Antibody Fv Mutations at the Surface of a DUF7674 Domain-Containing Protein

The target was a DUF7674 domain-containing protein from Spirosoma; the sequence shown may be only one domain of it.

Target sequence: MRTTIDQTNLRQLLAEQIPEAAATFKALPGGTSVFVTLHKLCEVTSVLAHQNRFRAVKHCLLAAEDLLLHAEPRISNAVCSVYVFQLSRLLDKRDARAEVIHYLLPKALRAEYRRQITSCLP

The binder was an antibody Fv, a heavy variable domain (VH) paired with a light one (VL). Prefixes H: and L: mark its two chains, and residues without a prefix belong to the target. Antibody residues were numbered sequentially along each chain, not by an antibody numbering scheme.

Starting binder, VH and VL: VH: EVQLVESGGGLVQPGGSLRLSCAASGFTFSSYAMSWVRQAPGKGLEWVSLILRYGGYAYYADSVKGRFTISRDNSKNTLYLQMNSLRAEDTAVYYCARFVDLDDGFALDVWGQGTLVTVSS VL: DIQMTQSPSSLSASVGDRVTITCQASQDIYDSLNWYQQKPGKAPKLLIYDADDLETGVPSRFSGSGSGTDFTFTISSLQPEDIATYYCQQMDQIPITFGQGTKVEIK

The predicted pose of the binder on its target:
């Protein structure tokens, strides 16, 4: 049976799934909110994309995908409202960093991104 | 069968230009990033360039940046390398390679047989 | 840029011998390392990706191990068709970089 992902194990899971940023997530204080943690994940994703670290970006995106699909509803909703929402601002720039993320975006995150941008179409 | 076939190599003088082509078959070309890798005679492999699947962005080794341009035409299943301001040190066999996104990593999984570029006065 | 250093630069071994090649990265690349075989006059061929995963159709006598900065490629029982130059290659970041190669010959 798969362990439910909740606030108590979120930071540890991210540190394990994203070795390139493990220190960053381990450094977050105990009690850091889901919102702050997912803002940090988006910031980390953006920095790694700027550095052309494709595999590390993929780890970030796959971790977010796993949270969207398998975490408790509060966390999976925050992936949509925090992570994908913030990421979409970056993706709209269509620069080199955005193109790496577009290239690597997994299926469920890509569907959510498309859902968010089509809800605002003219 | 998955195949990559390079063409367009030849003898060119320093300062000259040459355009390489790589014809792809046996797979959905537009689904893959593509790369050029070169090998000077008797030497090791040197990565040259990478282009993402829709051609919007490309990456270059410092040794060729500003002189070489990678491009692709997905409707023709063809990868290109435009080489300008050629130098003697650009003499090499040029391979095109498919960049594959594996579950937990990346690799160059299919290579062409290469085309020789010789830059000599 | 990440420098990849292979050792040895060449070796000779007998058919059936165990052959070991090492590759060292100038910084932590986690397990983001591939191994390629290039037979004389041919294009390179992917053997191992992600440090230890065999590509489809690659004989089981080939294996890889390691993580971080130190990686090992092994041929458990050298065969005549394994005469080639072997390259490690990091895929952690752009620019993609290769080791200088290890030439393997039969004695």

The site combined helical residues (Phe54, Arg55, Lys58, His59, Ala96, Glu99, Val100, Tyr103 and Leu104) with loop residues (Pro19, Glu20, Asn52, Arg53, Arg94 and Asp95). It therefore offered greasy and aromatic surface beside a cluster of positive charge. In the starting model, H:Leu50, H:Leu52 and H:Phe106 covered Phe54, while H:Asp101 formed a salt bridge with Lys58. H:Asp104, L:Asp31 and L:Asp50 did the same with Arg55.

No binding was measured here: the structures and the effects of mutations alike came from a structure prediction model. Each mutant was compared with the reference, meaning the best design so far, and replaced it only if predicted to be better.

1. In simulations of the complex, the L:Tyr30→Lys mutant was predicted to bind far less favorably than the reference, which remained the starting design. L:Tyr30, in CDR-L1, had rested against Pro19 and Glu20. With lysine there, the model could not place the residue reliably, so no new contacts can be described. Lysine's charge might have been expected to suit Glu20, but it lacks an aromatic ring, and that loss may have mattered more.

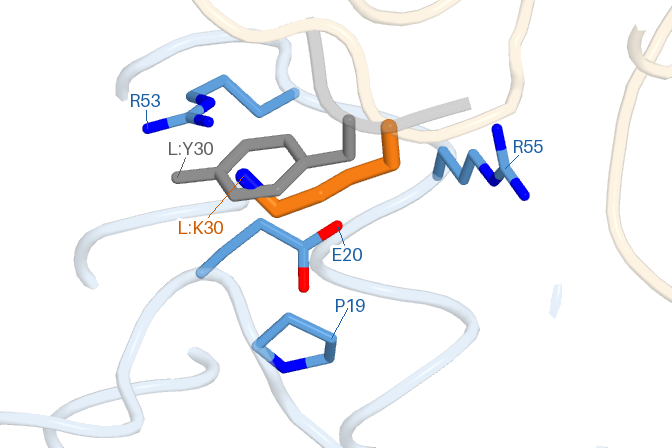
L:Tyr30→Lys near Pro19, Glu20, Arg53 and Arg55, with the old side chain in gray, the new one in orange and target residues in blue. Throughout, dashed lines are the polar contacts of just the one model drawn; only those that persist from model to model count as bonds in the text.

2. On this prediction, L:Tyr30→Arg would make binding much weaker, and the reference was unchanged. The starting contacts were again those of L:Tyr30 with Pro19 and Glu20, and the position of the arginine was too uncertain to interpret. Arginine, like lysine, replaces an aromatic ring with a flexible, positively charged chain, which probably suited this patch poorly.

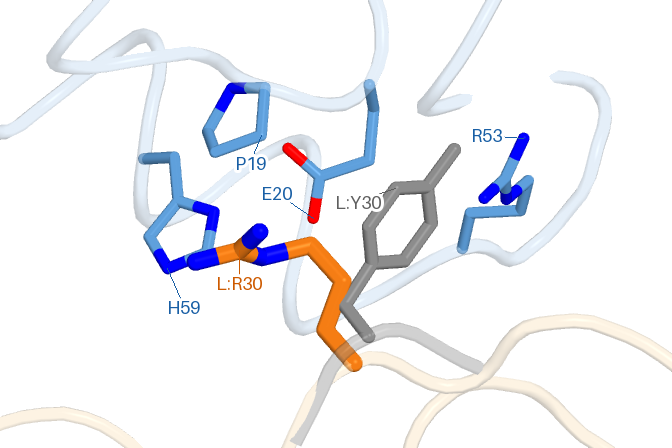
L:Tyr30→Arg near Pro19, Glu20, Arg53 and His59.

3. The short version for H:Arg53→Ile/H:Phe106→Ile: likely better binding than the reference. The double mutant became the new reference. In CDR-H2, H:Arg53 had touched Tyr103 and hydrogen-bonded to its backbone, but sat near the like-charged Arg110. H:Ile53 kept the contact with Tyr103 and made a backbone hydrogen bond to Glu99. In CDR-H3, H:Ile106 still covered Phe54 and Leu104 but no longer touched Arg55 or Lys58. Elsewhere, H:Ala33 and H:Phe99 gained backbone hydrogen bonds to Tyr103, whereas H:Leu52 lost its contacts with Phe54 and Tyr103. Relief of the charge repulsion may have helped, but the two mutations were not separated.

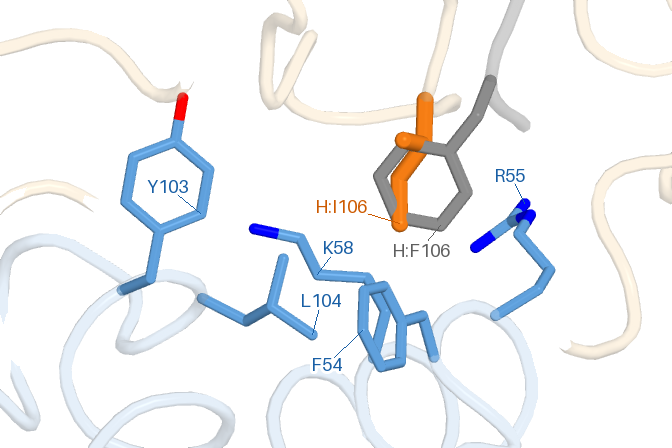
H:Phe106→Ile near Phe54, Arg55, Lys58, Tyr103 and Leu104.

4. With L:Tyr30→His, the binder was predicted to bind the target less readily than the reference, which was kept. The histidine still lay against Pro19 and Glu20, so the listed contacts do not account for the decline. Histidine is aromatic but smaller and more polar than tyrosine, and may have covered the patch less well.

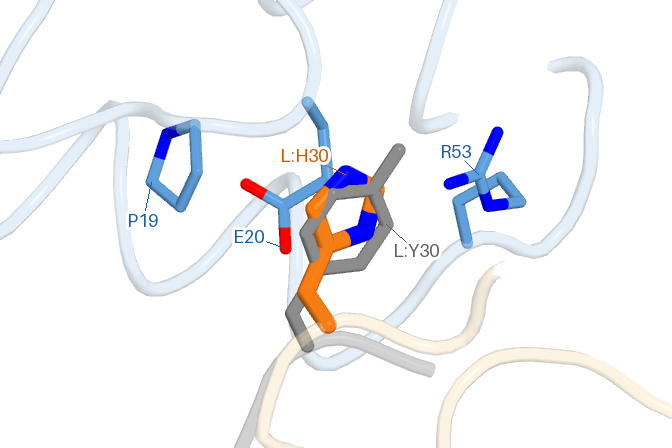
L:Tyr30→His near Pro19, Glu20 and Arg53.

5. Following H:Tyr32→Leu/L:Tyr30→Arg, the binder was predicted to bind more weakly than the reference, so neither mutation was carried forward. In CDR-H1, residue H:32 made only marginal contact with Tyr103 before and after. On the light chain, L:Arg30 kept the contact with Pro19 but lost the one with Glu20. That loss of coverage may have contributed, although the pair leaves the share of each mutation unresolved.

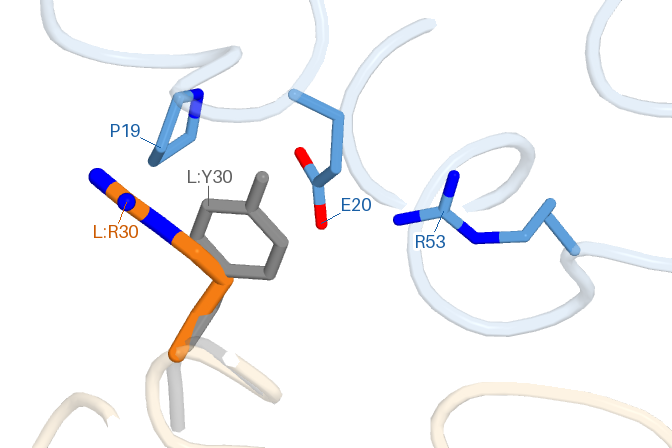
L:Tyr30→Arg near Pro19, Glu20 and Arg53.

6. In simulations of the complex, the H:Tyr54→His mutant was predicted to bind about as favorably as the reference, which was retained. H:Tyr54, in CDR-H2, had rested against Glu99 and formed a backbone hydrogen bond to it. H:His54 preserved the backbone bond and exchanged the tyrosine's packing for a side-chain hydrogen bond to the same glutamate. One polar contact may roughly have offset the lost ring contact.

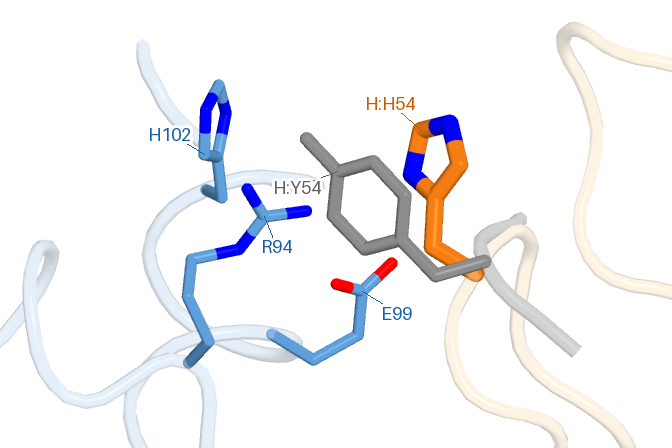
H:Tyr54→His near Arg94, Glu99 and His102.

7. On this prediction, H:Tyr54→Asn would make essentially no difference to binding, and the reference stood. The smaller asparagine gave up the side-chain contact with Glu99, yet the backbone hydrogen bond survived. Because the backbone makes that bond, it need not depend on a tyrosine side chain, which may be why the change was tolerated.

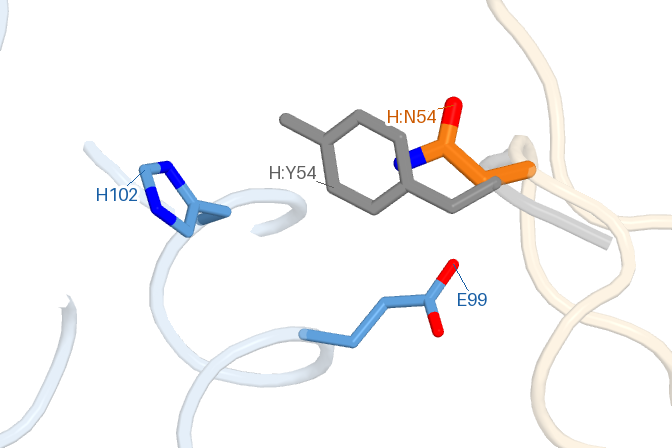
H:Tyr54→Asn near Glu99 and His102.

8. The short version for H:Leu52→Tyr: likely no real change from the reference, which was kept. H:Leu52, in CDR-H2, had contacted Glu99. The larger, more polar tyrosine also reached Val100 and Tyr103 and hydrogen-bonded with Asn52, while L:Met91 and L:Ile96 gained contact with Phe54. Against this, H:Tyr57 lost its side-chain hydrogen bond to the backbone of Arg94, and H:Tyr59 lost its contact with Phe54. These gains and losses may have balanced.

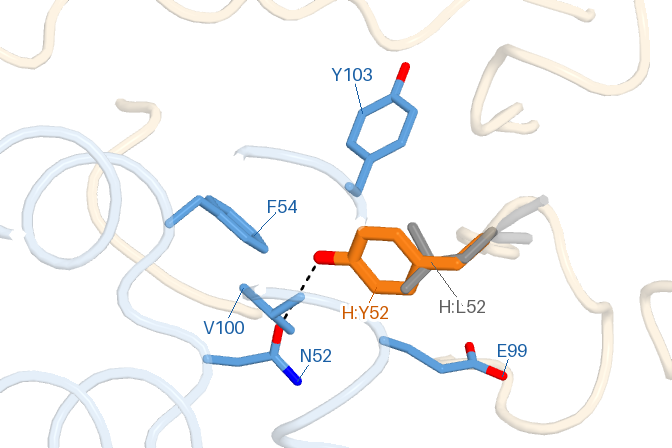
H:Leu52→Tyr near Asn52, Phe54, Glu99, Val100 and Tyr103.

9. With H:Tyr59→His, the binder was predicted to bind the target about as readily as the reference, which did not change. H:Tyr59, in CDR-H2, had lain against Asn52 and Phe54; the smaller histidine made only slight contact with either. The similar prediction suggests that the tyrosine's contacts contributed little overall.

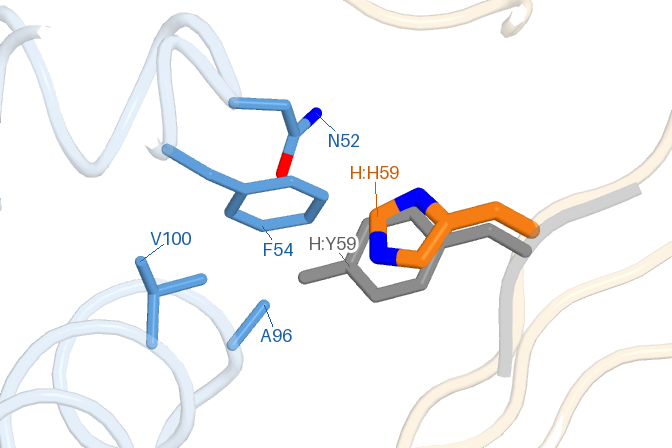
H:Tyr59→His near Asn52, Phe54, Ala96 and Val100.

10. Following H:Leu50→Ile/H:Phe99→Leu, the binder was predicted to bind more weakly than the reference, and both mutations were dropped. H:Leu50, in CDR-H2, had covered Phe54, whereas H:Ile50 scarcely reached it. In CDR-H3, H:Leu99 retained the contacts with Phe54 and Tyr103 and the backbone hydrogen bond to Tyr103, but not the aromatic ring. H:Leu52 gained contact with Phe54. Reduced coverage by H:50 is one possible cause, though the loss of the ring at H:99 cannot be excluded.

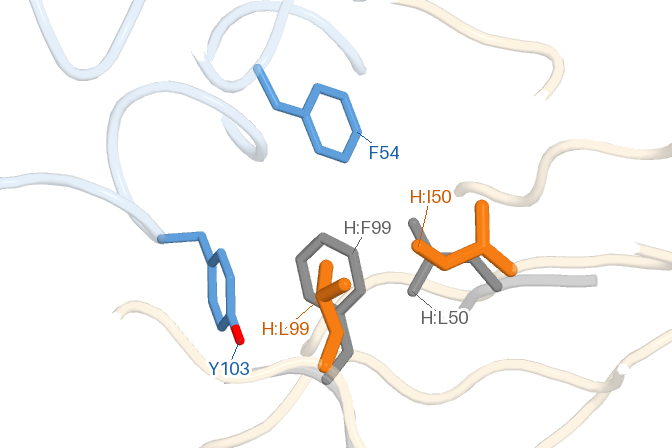
H:Phe99→Leu and H:Leu50→Ile near Phe54 and Tyr103.

11. In simulations of the complex, the L:Ile94→Leu mutant was predicted to bind more favorably than the reference and took its place. The residue lies in CDR-L3, where both isoleucine and leucine contacted Asn52. The two side chains are similarly greasy and differ in where they branch, so leucine may simply have fitted better. The listed contacts do not show why.

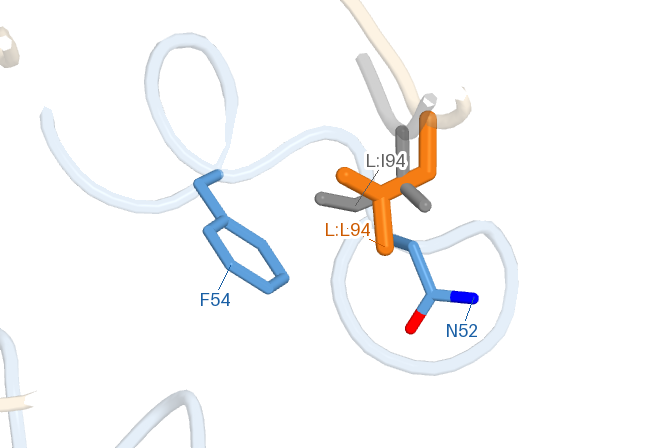
L:Ile94→Leu near Asn52 and Phe54.

12. On this prediction, H:Ala33→His would make binding weaker than in the reference, which was retained. H:Ala33, in CDR-H1, had touched Tyr103 and formed a backbone hydrogen bond to it. Histidine kept the contact but lost the bond. H:Leu52 exchanged Val100 for Ala96, and H:Tyr57 lost both its contact with Glu99 and its hydrogen bond to the backbone of Arg94. L:Asp31 also came near the like-charged Glu20. The loss of the H:33 backbone bond, with a polar ring in its place, may have been the main cost.

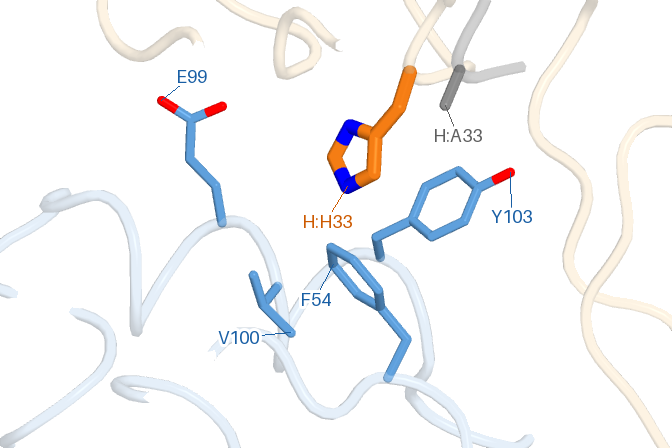
H:Ala33→His near Phe54, Glu99, Val100 and Tyr103.

13. The short version for H:Tyr32→Phe: likely no change from the reference, which stood. This mutation removes only the hydroxyl group of the CDR-H1 tyrosine. Both side chains made marginal contact with Tyr103, so the hydroxyl probably did little for binding.

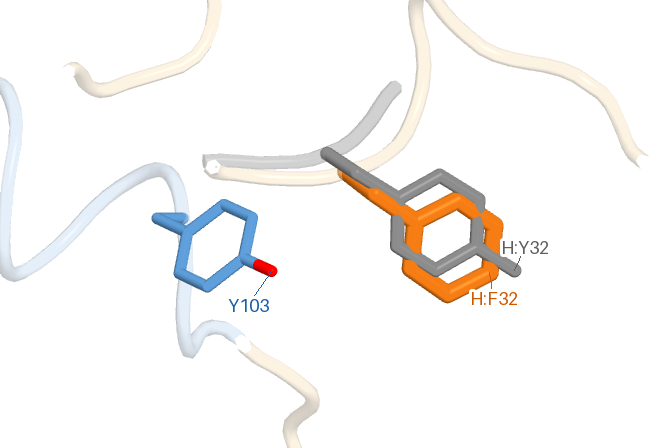
H:Tyr32→Phe near Tyr103.

14. With H:Ala33→Phe, the binder was predicted to bind the target more readily than the reference, and this mutant became the new one. Phenylalanine kept the backbone hydrogen bond to Tyr103 and covered both Val100 and Tyr103. H:Leu52 and H:Tyr57 showed the same shifts as in the H:Ala33→His mutant, so those shifts alone did not decide the outcome. L:Asp92 gained a backbone hydrogen bond to Arg53, and L:Leu94 a contact with Phe54. A large, greasy aromatic ring probably suited Val100 and Tyr103.

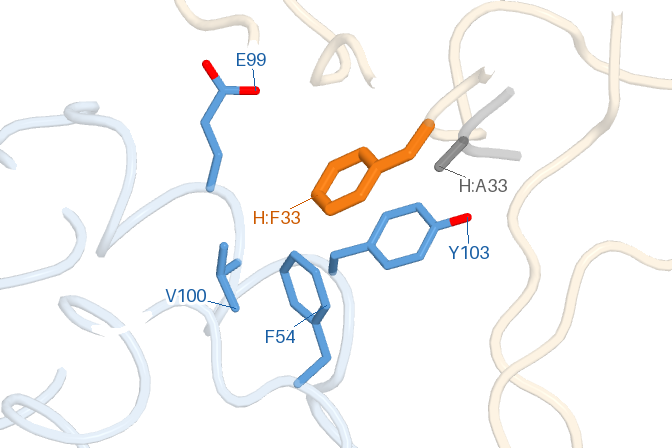
H:Ala33→Phe near Phe54, Glu99, Val100 and Tyr103.

15. Following H:Ser31→Thr/L:Asp31→Glu, the binder was predicted to bind about as strongly as the reference, which was kept. In CDR-H1, residue H:31 only grazed Tyr103 in either form. In CDR-L1, L:Glu31 preserved the salt bridge with Arg55. In CDR-H3, H:Asp104 lost its backbone hydrogen bond to Arg55, while H:Leu102 and H:Asp103 gained backbone bonds to Lys58. Retention of the negative charge at L:31 may explain the tolerance, although the mutations were tested only together.

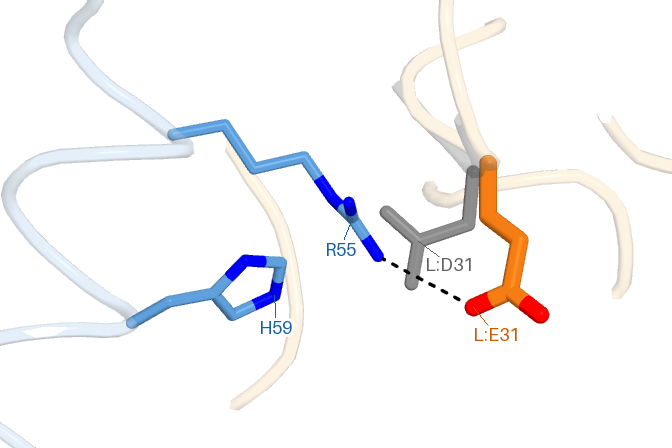
L:Asp31→Glu near Arg55 and His59.

16. In simulations of the complex, the L:Tyr30→Lys mutant, now built on the improved design, was predicted to bind less favorably than the reference, which was unchanged. This time the lysine was placed against Pro19 and Glu20, as the tyrosine had been, and H:Tyr59 gained a hydrogen bond with Asn52. The contacts therefore do not explain the decline. Loss of the aromatic ring remains a plausible reason.

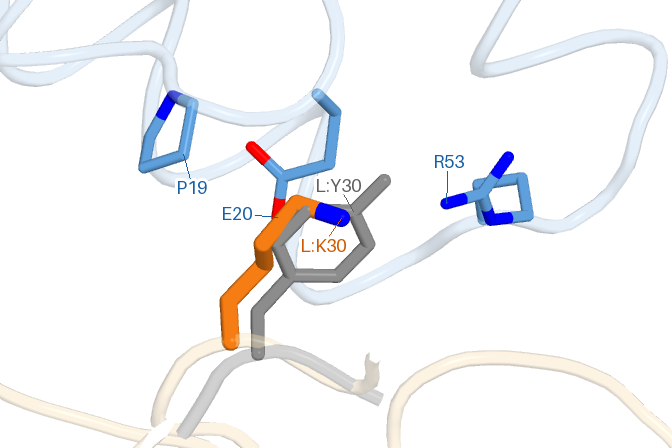
L:Tyr30→Lys near Pro19, Glu20 and Arg53.

The best design overall was the mutant from paragraph 14. It carried H:Arg53→Ile, H:Phe106→Ile, L:Ile94→Leu and H:Ala33→Phe, and was predicted to bind far better than the starting design.

Final binder, VH and VL: VH: EVQLVESGGGLVQPGGSLRLSCAASGFTFSSYFMSWVRQAPGKGLEWVSLILIYGGYAYYADSVKGRFTISRDNSKNTLYLQMNSLRAEDTAVYYCARFVDLDDGIALDVWGQGTLVTVSS VL: DIQMTQSPSSLSASVGDRVTITCQASQDIYDSLNWYQQKPGKAPKLLIYDADDLETGVPSRFSGSGSGTDFTFTISSLQPEDIATYYCQQMDQLPITFGQGTKVEIK

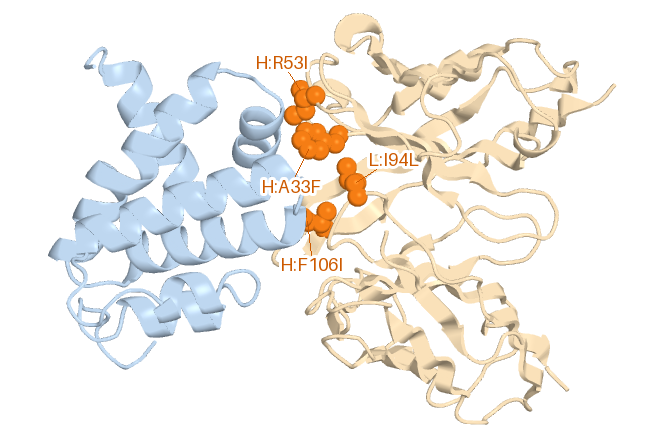
The whole final complex, with the target in pale blue, the binder in pale orange and the side chains that differ from the start as orange spheres.

What this target wants from a binder, as far as the predictions show, is greasy and aromatic coverage of its helices, framed by negative charge. At H:33, they favored phenylalanine against Val100 and Tyr103 over alanine, and disfavored histidine. At L:94, they favored leucine over isoleucine near Asn52 and Phe54. Isoleucines at H:53 and H:106 were favored as a pair, so their separate values remain unknown. H:Leu50 and H:Phe99 are best kept together, since replacing both was predicted to be unfavorable and the cause was not isolated.

At L:30, the predictions favored keeping tyrosine against Pro19 and Glu20: lysine, arginine and histidine all fared worse. The nearby glutamate is thus not a sufficient reason to put a positive charge there. Acidic side chains suit the basic patch: in the final model, H:Asp101 paired with Lys58, L:Asp31 and L:Asp50 with Arg55, and L:Asp92 with Arg53. These aspartates were largely untested, but glutamate at L:31 was tolerated alongside H:Ser31→Thr.

Other positions appeared more forgiving. H:54 accepted histidine or asparagine, H:59 histidine, H:52 tyrosine and H:32 phenylalanine, all without a clear predicted change. The predictions advise against giving up the tyrosine at L:30, placing histidine at H:33, or replacing H:Leu50 and H:Phe99 together.